# Tuning an antibody Fv against a lipoyl-binding domain

The target is a lipoyl-binding domain-containing protein from Burkholderiales, and the sequence used here may represent a single domain of it.

Target sequence: MPSIPFTVTGRVIEVLVKPGDAVAAGDAVMTIESMKMEIPLEAEVAGTVAEVLVAAGQDIVEGQNAVVLE

The site spans several strands and adjoining loops. It includes the acidic residues Glu14, Asp21, Asp27, Glu33, Glu38 and Glu42, the basic Arg11 and Lys36, and nonpolar surface from Ile13, Leu16, Met37 and Pro40.

Starting Fv: VH: EVQLVESGPALVKPTQTLTLTCSFSGFSFSEGRVRISWIRQPPGKALEWLALIRGGFDDDYITYSSSLKTRLTISKDTSKSQVVLTMTNMDPVDTATYYCARARYLYPTRKLAADLWGRGTLVTVSS VL: QPVLTQPPSASGTPGQRVTISCSGSSSLLGKRSVSWYQQVPGTAPKLLIYGNSYRPSGVPDRFSGSKSATSASLAISGLQSEDEADYYCAAFDFSGGIQLVFGGGTKLTVL

Structure prediction before any mutation:
Amino acid sequence: MPSIPFTVTGRVIEVLVKPGDAVAAGDAVMTIESMKMEIPLEAEVAGTVAEVLVAAGQDIVEGQNAVVLE
Amino acid sequence: EVQLVESGPALVKPTQTLTLTCSFSGFSFSEGRVRISWIRQPPGKALEWLALIRGGFDDDYITYSSSLKTRLTISKDTSKSQVVLTMTNMDPVDTATYYCARARYLYPTRKLAADLWGRGTLVTVSS
Amino acid sequence: QPVLTQPPSASGTPGQRVTISCSGSSSLLGKRSVSWYQQVPGTAPKLLIYGNSYRPSGVPDRFSGSKSATSASLAISGLQSEDEADYYCAAFDFSGGIQLVFGGGTKLTVL
């Protein structure tokens, strides 16, 4: 099962997907605030969202999984 | 009804500070999904982006046009559903219609866009 | 400073197909999607196309958009007199914080 990991340490601002959603490569799945910058977390590959592992407002670290794809 | 309304003075003298308010209804900043942006348009000229604000869990996220950043301050009042832009040291070249706009990530593409615009307010800078 | 470039004007007659181009660097358009805004004279801009090619509800299907690594295009088929307006391409750039980059606008004249 492919996963989309966080590329930075920060806090989740907005979750843009839910289980069952289709995503294309390059689509933002959520936005993160890191060091006073807003950074979109983008899918590298197309897929269907199986699970969202985090919520808005949650602190997260680089390498932690954000989304599981089917 | 979902809308944005700009308000402020129609006439400002050179060197004065301009204060503009964007009042919005039908949505709130507390949803965490909304960014408010200011854009201006001199008469007969192109749109020029000025600033953007999004509410955060600790501090607001704010960005400014690099060429105007020393003259601009943007802030929000979530309880009043308002965003305020201040621009210092006004000059006749700053005469423009000033718009506020909402930006969101839009389904199904999940790409950021300015999906709602106010009607704009004309500010004339003249002695 | 990222730049989007549009022709200053375009024209066509009713029923024609017209395209409006928008060019930019691969560092901007190769990474970011384009939105298009229609501004009827005397009114505020309104969102016409986002995500390169998606039409919001209420926008007629005769408006379409496309994008490559360095250019975007808005097409209007079956041109109508009410399409006479200014058209702006735009993109959100994230490289130094979020900023909204507008093209210079294209004034479309019908007939």
């Amino acid at each position: 099962m492919p996963s989309i990991p966080f590329t930075v340490t920060g806090r989740v601002i907005e979750v843009l997907v839910k289980p069952g959603d289709a995503v294309a490569a390059g689509d933002a799945v959520m936005t993160i605030e890191s060091m006073k910058m807003e950074i979109p977390l983008e899918a590298e590959v197309a897929g269907t969202v199986a699970e969202v592992l985090v919520a808005a407002g949650q602190d997260i670290v680089e390498g932690q999984n954000a989304v599981v794809l089917e | 009804e979902v809308q944005l309304v700009e308000s402020g003075p129609a006439l400002v003298k050179p060197t004065q500070t301009l204060t503009l308010t964007c009042s919005f209804s039908g949505f709130s900043f507390s949803e965490g999904r909304v960014r408010i942006s200011w854009i201006r348009q001199p008469p007969g000229k192109a749109l020029e982006w000025l600033a953007l604000i999004r509410g955060g869990f600790d501090d607001d996220y704010i960005t400014y046009s690099s060429s105007l950043k020393t003259r601009l301050t943007i802030s929000k009042d979530t309880s009043k559903s308002q965003v305020v832009l201040t621009m210092t040291n006004m000059d006749p070249v700053d005469t423009a219609t000033y718009y506020c706009a909402r930006a969101r990530y839009l389904y199904p593409t999940r790409k950021l866009a300015a999906d709602l615009w106010g009607r704009g307010t004309l500010v004339t800078v003249s002695s | 400073q990222p730049v989007l470039t549009q022709p200053p004007s375009a024209s066509g007659t009713p029923g024609q197909r017209v395209t409006i181009s928008c060019s930019g660097s691969s560092s901007l358009l190769g990474k970011r999607s384009v939105s298009w805004y229609q501004q009827v004279p005397g009114t505020a801009p309104k969102l016409l196309i986002y995500g390169n090619s998606y039409r919001p509800s209420g926008v007629p299907d005769r408006f379409s958009g496309s994008k490559s690594a360095t250019s975007a295009s808005l097409a209007i088929s079956g041109l109508q007199s009410e399409d006479e307006a200014d058209y702006y391409c735009a993109a959100f750039d994230f490289s130094g914080g979020i900023q909204l980059v507008f093209g210079g606008g294209t004034k479309l004249t019908v007939l």

Binder residues are labelled HC or LC for the heavy or light chain, and unlabelled residues belong to the target. Numbering is sequential along each chain. The structures and binding changes described here are all computed predictions, with no measurement behind them. Each trial makes a replacement in the best design so far, called the template.

## Trial 1: HC R35N

Judged against the starting template, HC R35N confers greatly diminished predicted binding. HC Arg35, in CDR-H1, forms salt bridges with Glu14 and Glu38. The asparagine variant cannot be placed reliably on the target, so its contacts are unknown, but a short, neutral amide is presumably a poor substitute for a guanidinium between carboxylates.

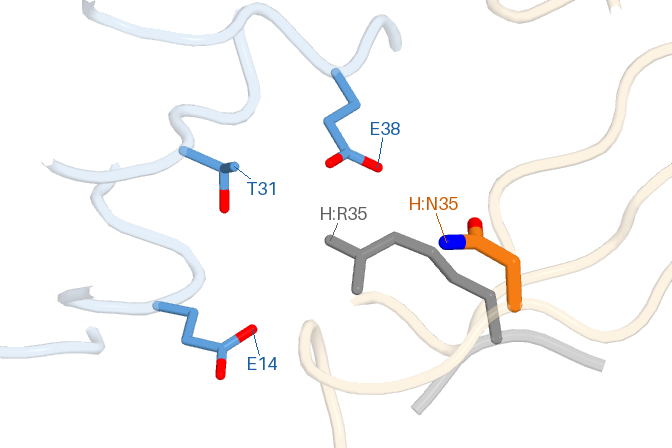
HC R35N, with the old side chain in gray, the new one in orange, and target Glu14, Thr31 and Glu38 in blue. Here and below, any dashes link polar atoms that lie close in one sampled model; the description keeps to bonds found in a majority of the models.

## Trial 2: LC I98V

LC I98V, compared with the template, is predicted to preserve affinity. LC Ile98 in CDR-L3 rests against Glu38, and the smaller valine, also β-branched, does the same. The salt bridge from HC Asp59 to Lys36 disappears without evident cost. The template keeps isoleucine.

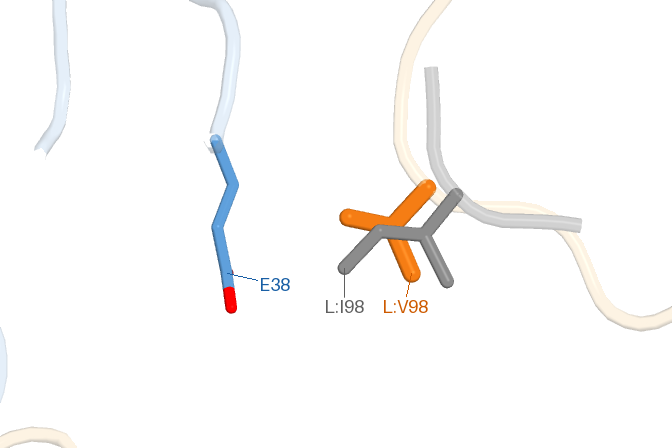
LC I98V, shown with target Glu38.

## Trial 3: HC R33N

If HC R33N is introduced, binding is expected to stay about the same. In CDR-H1, the arginine's packing against Glu14 gives way to a backbone hydrogen bond to that residue. HC Tyr105 gains a hydrogen bond to Glu38 and HC Arg110 reaches Asp27 and Ala28, while HC Asp59 releases Lys36. The rearrangement yields no net advantage and is not kept.

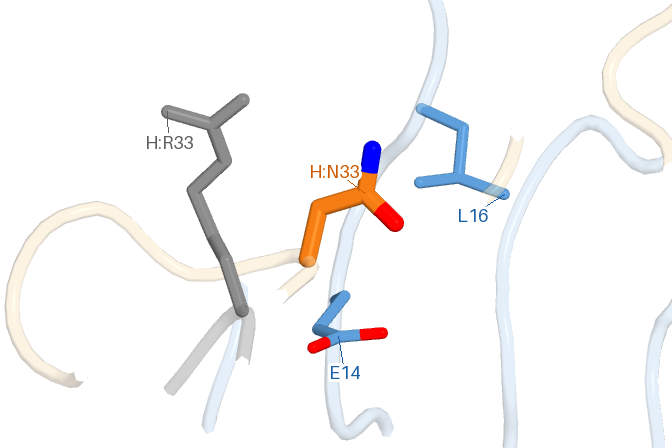
HC R33N, with target Glu14 and Leu16.

## Trial 4: LC F94Q

Versus the template, LC F94Q binds about equally well in the model. The ring of LC Phe94 in CDR-L3 lies against Pro40, whereas glutamine only grazes it. This suggests that the ring-to-proline contact contributes little. Phenylalanine stays.

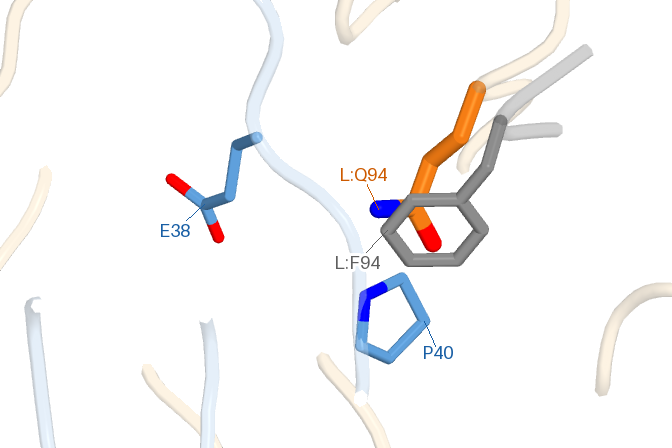
LC F94Q, with target Glu38 and Pro40.

## Trial 5: LC R32N

Variant LC R32N shows essentially no change in computed affinity. LC Arg32 in CDR-L1 pairs with Glu42, while asparagine makes no lasting contact with the target. Either that salt bridge is worth little, or a new hydrogen bond from HC Tyr105 to Glu38 compensates. The template is unchanged.

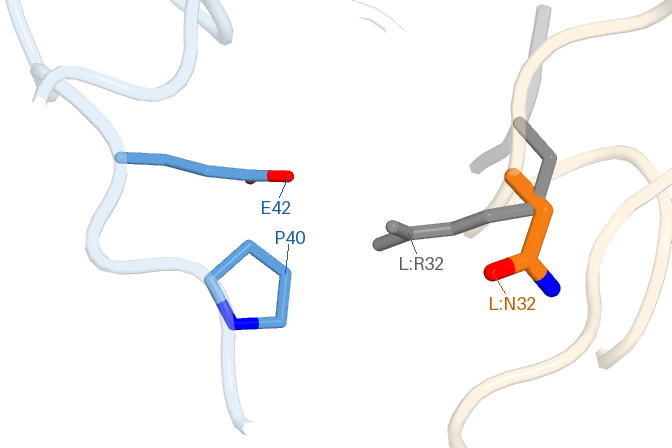
LC R32N, with target Pro40 and Glu42.

## Trial 6: HC K111R

Judged against the template, HC K111R confers improved predicted binding. HC Lys111 in CDR-H3 hydrogen-bonds to the Gly26 backbone. Arginine keeps that bond and adds a salt bridge to Asp27, probably because its broad guanidinium can serve both partners at once. Although the HC Asp59 bridge to Lys36 is lost, this variant becomes the template.

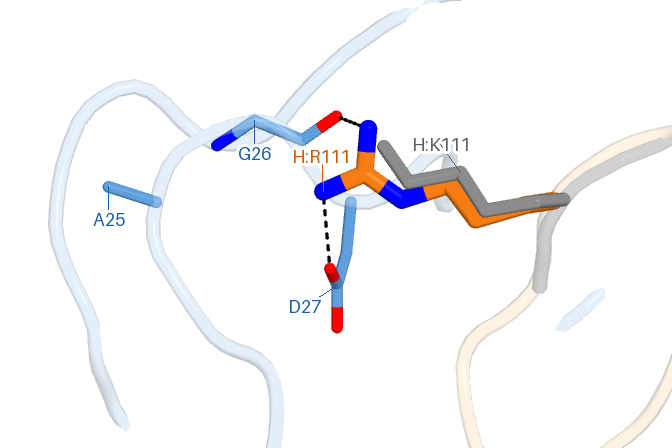
HC K111R, with target Ala25, Gly26 and Asp27.

## Trial 7: HC D58E

HC D58E is predicted to preserve the template's affinity. Aspartate and glutamate at this CDR-H2 position each form a salt bridge with Arg11, so the flexible pair apparently absorbs an extra methylene. Aspartate is retained.

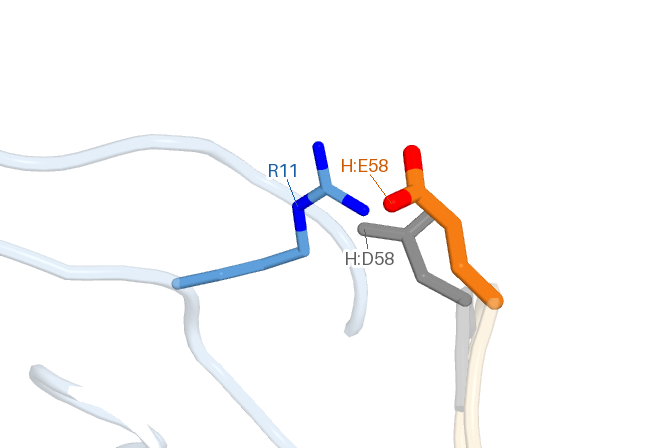
HC D58E, shown with target Arg11.

## Trial 8: HC R111Y

With HC R111Y introduced, binding is expected to weaken. The hydrogen bond to the Gly26 backbone and the salt bridge to Asp27 both go, leaving tyrosine in glancing contact with Gly26. HC Tyr105 also comes away from Ala28. A neutral ring seems ill suited to a loop offering backbone oxygen and a carboxylate, and arginine stays.

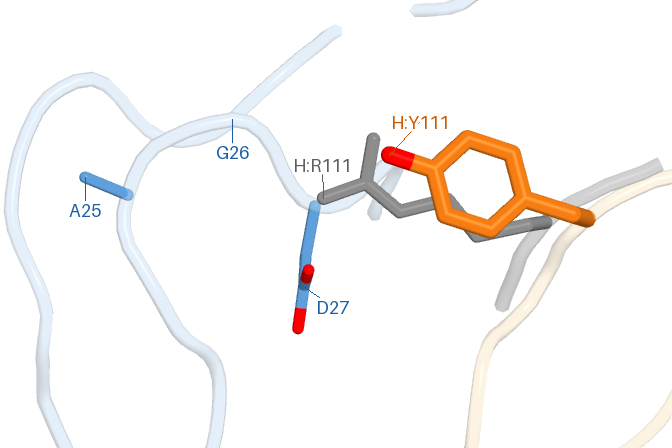
HC R111Y, with target Ala25, Gly26 and Asp27.

## Trial 9: LC F94M

Versus the template, LC F94M is modelled as binding about equally well. Methionine takes over the phenylalanine's contact with Pro40. Together with the glutamine result, this points to a tolerant position that does not need an aromatic ring. The replacement is not carried forward.

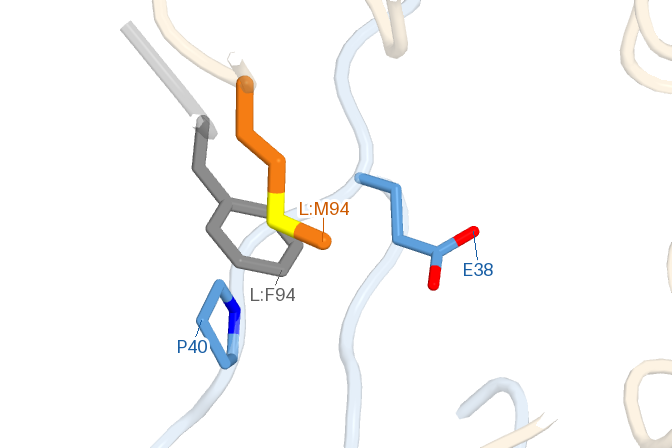
LC F94M, with target Glu38 and Pro40.

## Trial 10: HC Y61R

For HC Y61R, the prediction is a loss in affinity. HC Tyr61 in CDR-H2 lies against Met37 and Glu38, whereas arginine turns to pair with Glu33. HC Arg54 loses its own bridge to Glu33, and HC Phe57 leaves Ile13 and Gly57. Although HC Arg33 gains a bridge to Glu14, the new charge appears mainly to take a neighbour's partner at the expense of packing. Tyrosine stays.

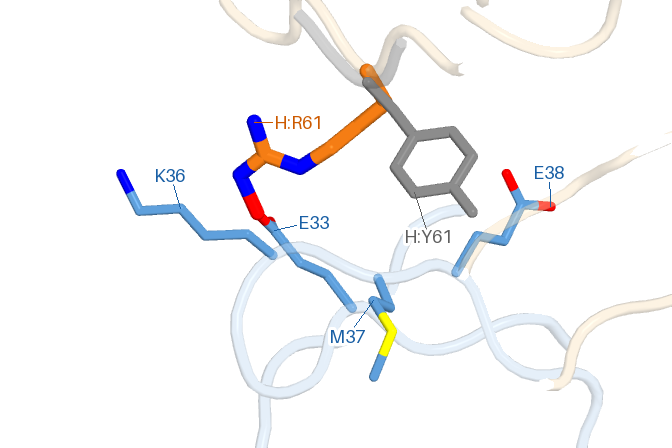
HC Y61R, with target Glu33, Lys36, Met37 and Glu38.

## Trial 11: HC T109P

Against the template, HC T109P confers improved computed binding. Threonine and proline alike only brush Asp27 from CDR-H3. The change shows next door, where HC Arg110 gives up packing against Leu16, settles onto Asp27, and uses its own backbone to hydrogen-bond with Asp27 and the Ala28 backbone. Proline restricts backbone rotation and may hold the loop in a shape that favors these bonds. It joins the template.

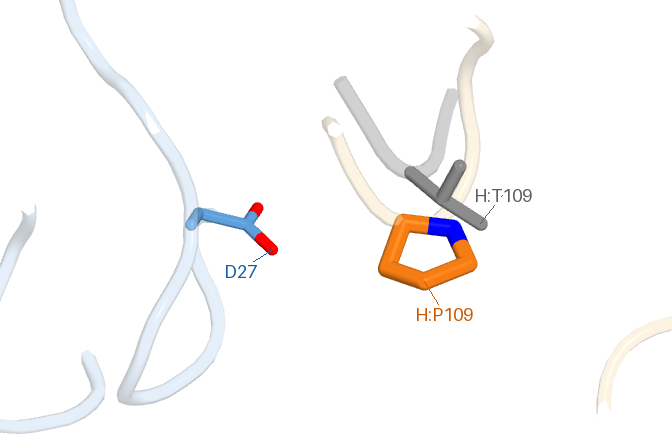
HC T109P, shown with target Asp27.

## Trial 12: LC L28I

LC L28I, compared with the template, is predicted to leave affinity about where it is. Neither isomer at this CDR-L1 position makes sustained contact with the target, so there is little for the swap to alter. Leucine remains.

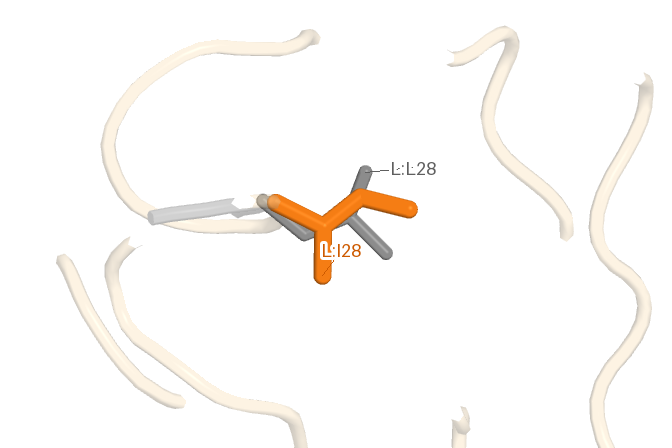
LC L28I, with no target residue near enough to draw.

## Trial 13: HC R35E

If HC R35E is introduced, binding is expected to weaken sharply. The salt bridges to Glu14 and Glu38 are replaced by a carboxylate close to Glu38, which probably repels it. HC Arg33 picks up bonds to both glutamates, but HC Arg54 loses its bridge to Glu33 and LC Ile98 leaves Glu38. Taken with the asparagine result, this argues for a long, positive side chain, and arginine stays.

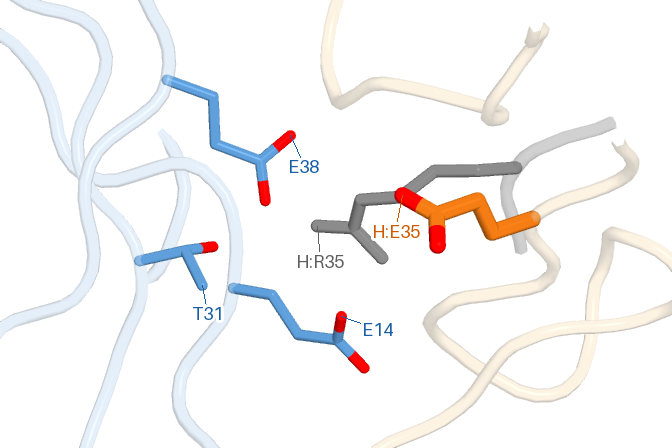
HC R35E, with target Glu14, Thr31 and Glu38.

## Trial 14: HC Y105M

Versus the template, HC Y105M binds far worse in the model. HC Tyr105 in CDR-H3 covers Leu16, Ala28 and Thr31. No trustworthy arrangement of the complex emerges with methionine, so we can only infer that this patch prefers a broad, rigid ring to a flexible nonpolar chain. Tyrosine is retained.

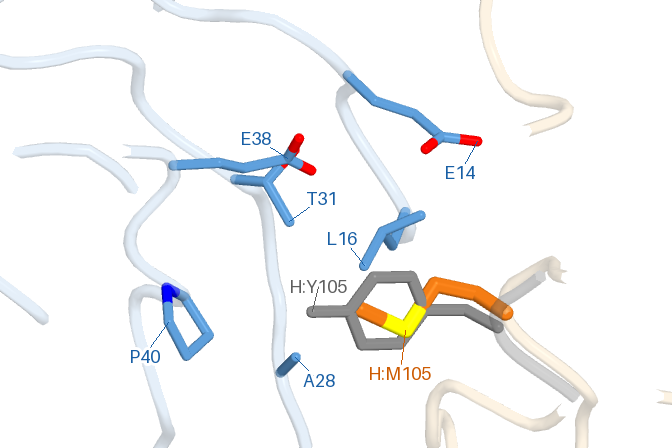
HC Y105M, with target residues including Leu16, Ala28 and Thr31.

## Trial 15: HC G55H

Variant HC G55H shows a gain in predicted affinity. Neither glycine nor histidine holds a contact with the target, but their CDR-H2 neighbours rearrange. HC Arg54 switches a salt bridge from Glu33 to Glu14, while HC Tyr61 meets Ile13 and trades a hydrogen bond to the Glu38 backbone for one to Glu33. Replacing a flexible glycine may bias the loop's shape, though the contacts do not explain why histidine suits. This becomes the template.

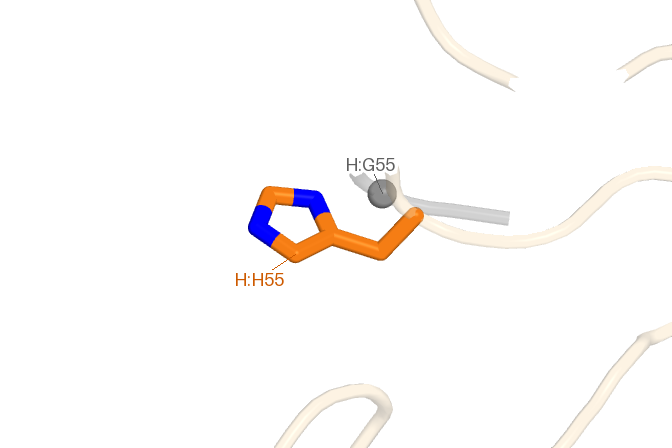
HC G55H, with no target residue near enough to draw.

## Trial 16: HC R111H

Judged against the template, HC R111H confers greatly diminished modelled binding. HC Arg111 now bonds to the Ala25 and Gly26 backbones and pairs with Asp27, whereas histidine merely skims Gly26 and Asp27. The contacts just gained by HC Arg54 and HC Tyr61 also vanish, although HC Tyr61 and HC Arg110 pick up others. Shorter and mostly neutral, histidine probably lacks both reach and charge. Arginine stays.

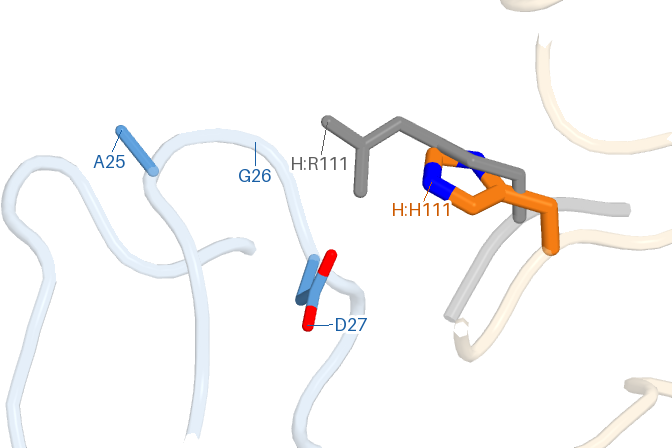
HC R111H, with target Ala25, Gly26 and Asp27.

## Trial 17: LC G96W

LC G96W, compared with the template, is predicted to preserve affinity. Glycine at this CDR-L3 position makes only marginal contact with Met37, and tryptophan does no more. The indole is apparently accommodated without finding a useful surface, and glycine is kept.

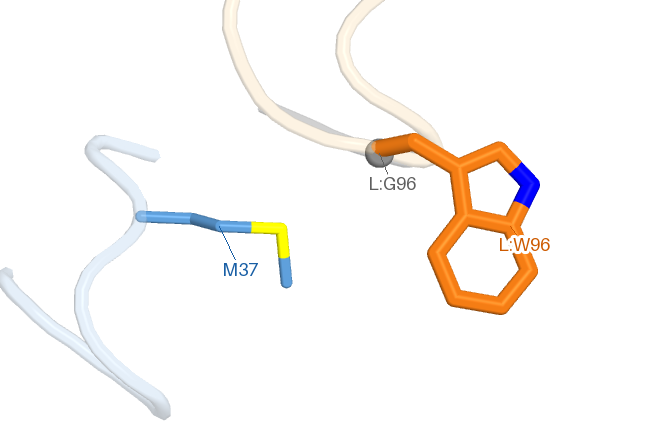
LC G96W, shown with target Met37.

## Trial 18: LC I98R

With LC I98R introduced, binding is expected to weaken greatly. Arginine keeps the isoleucine's packing against Glu38 and adds a salt bridge and a hydrogen bond to that residue's backbone, so the contacts do not explain the loss. One possibility is that a bulky cation is costly where HC Arg35 and HC Arg54 already engage Glu38, which would fit the tolerance of valine. Isoleucine remains.

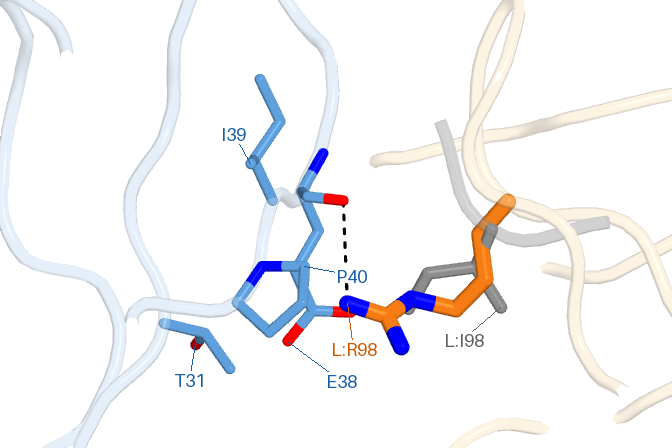
LC I98R, with target Thr31, Glu38, Ile39 and Pro40.

## The resulting design

The best design carries HC G55H/T109P/K111R with an unchanged light chain. It is predicted to bind far better than the starting Fv, and its interface is modelled with confidence.

Final Fv: VH: EVQLVESGPALVKPTQTLTLTCSFSGFSFSEGRVRISWIRQPPGKALEWLALIRHGFDDDYITYSSSLKTRLTISKDTSKSQVVLTMTNMDPVDTATYYCARARYLYPPRRLAADLWGRGTLVTVSS VL: QPVLTQPPSASGTPGQRVTISCSGSSSLLGKRSVSWYQQVPGTAPKLLIYGNSYRPSGVPDRFSGSKSATSASLAISGLQSEDEADYYCAAFDFSGGIQLVFGGGTKLTVL

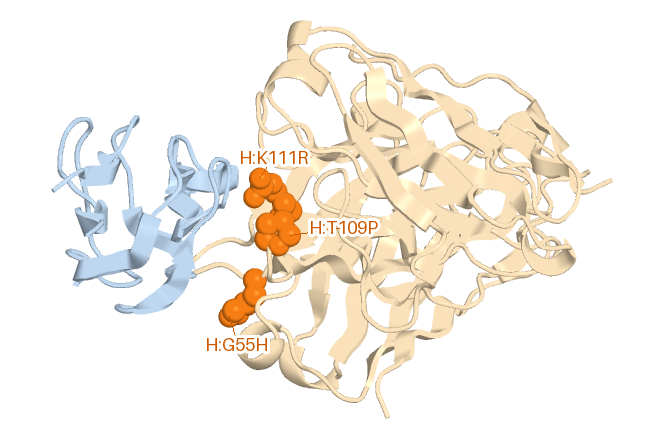
The whole final complex, with the target in pale blue, the binder in pale orange, and side chains that differ from the start as orange spheres.

## What this target wants from a binder

The predictions favor precisely placed heavy-chain arginines against this acidic surface. The clearest cases are HC Arg35, bridging Glu14 and Glu38, and HC Arg111, gripping the loop from Ala25 to Asp27. They also favor tyrosine rings, with HC Tyr105 over Leu16, Ala28 and Thr31, and HC Tyr61 against Ile13, Glu33 and Lys36 through Glu38. HC Arg54, HC Phe57 and HC Arg110 are well engaged too, though no replacement tests them.

Beside these anchors, the model favors HC Pro109 and HC His55, which seem to act by positioning their neighbours. It tolerates the replacements tried at HC positions 33 and 58 and LC positions 28, 32, 94 and 96, without rewarding them. At LC position 98, it accepts a compact, branched nonpolar side chain.

The predictions argue against removing the positive charge at HC positions 35 or 111, giving up either anchoring tyrosine, or adding arginine simply because a carboxylate is nearby. At HC position 61 and LC position 98, the new salt bridge forms and predicted binding still falls.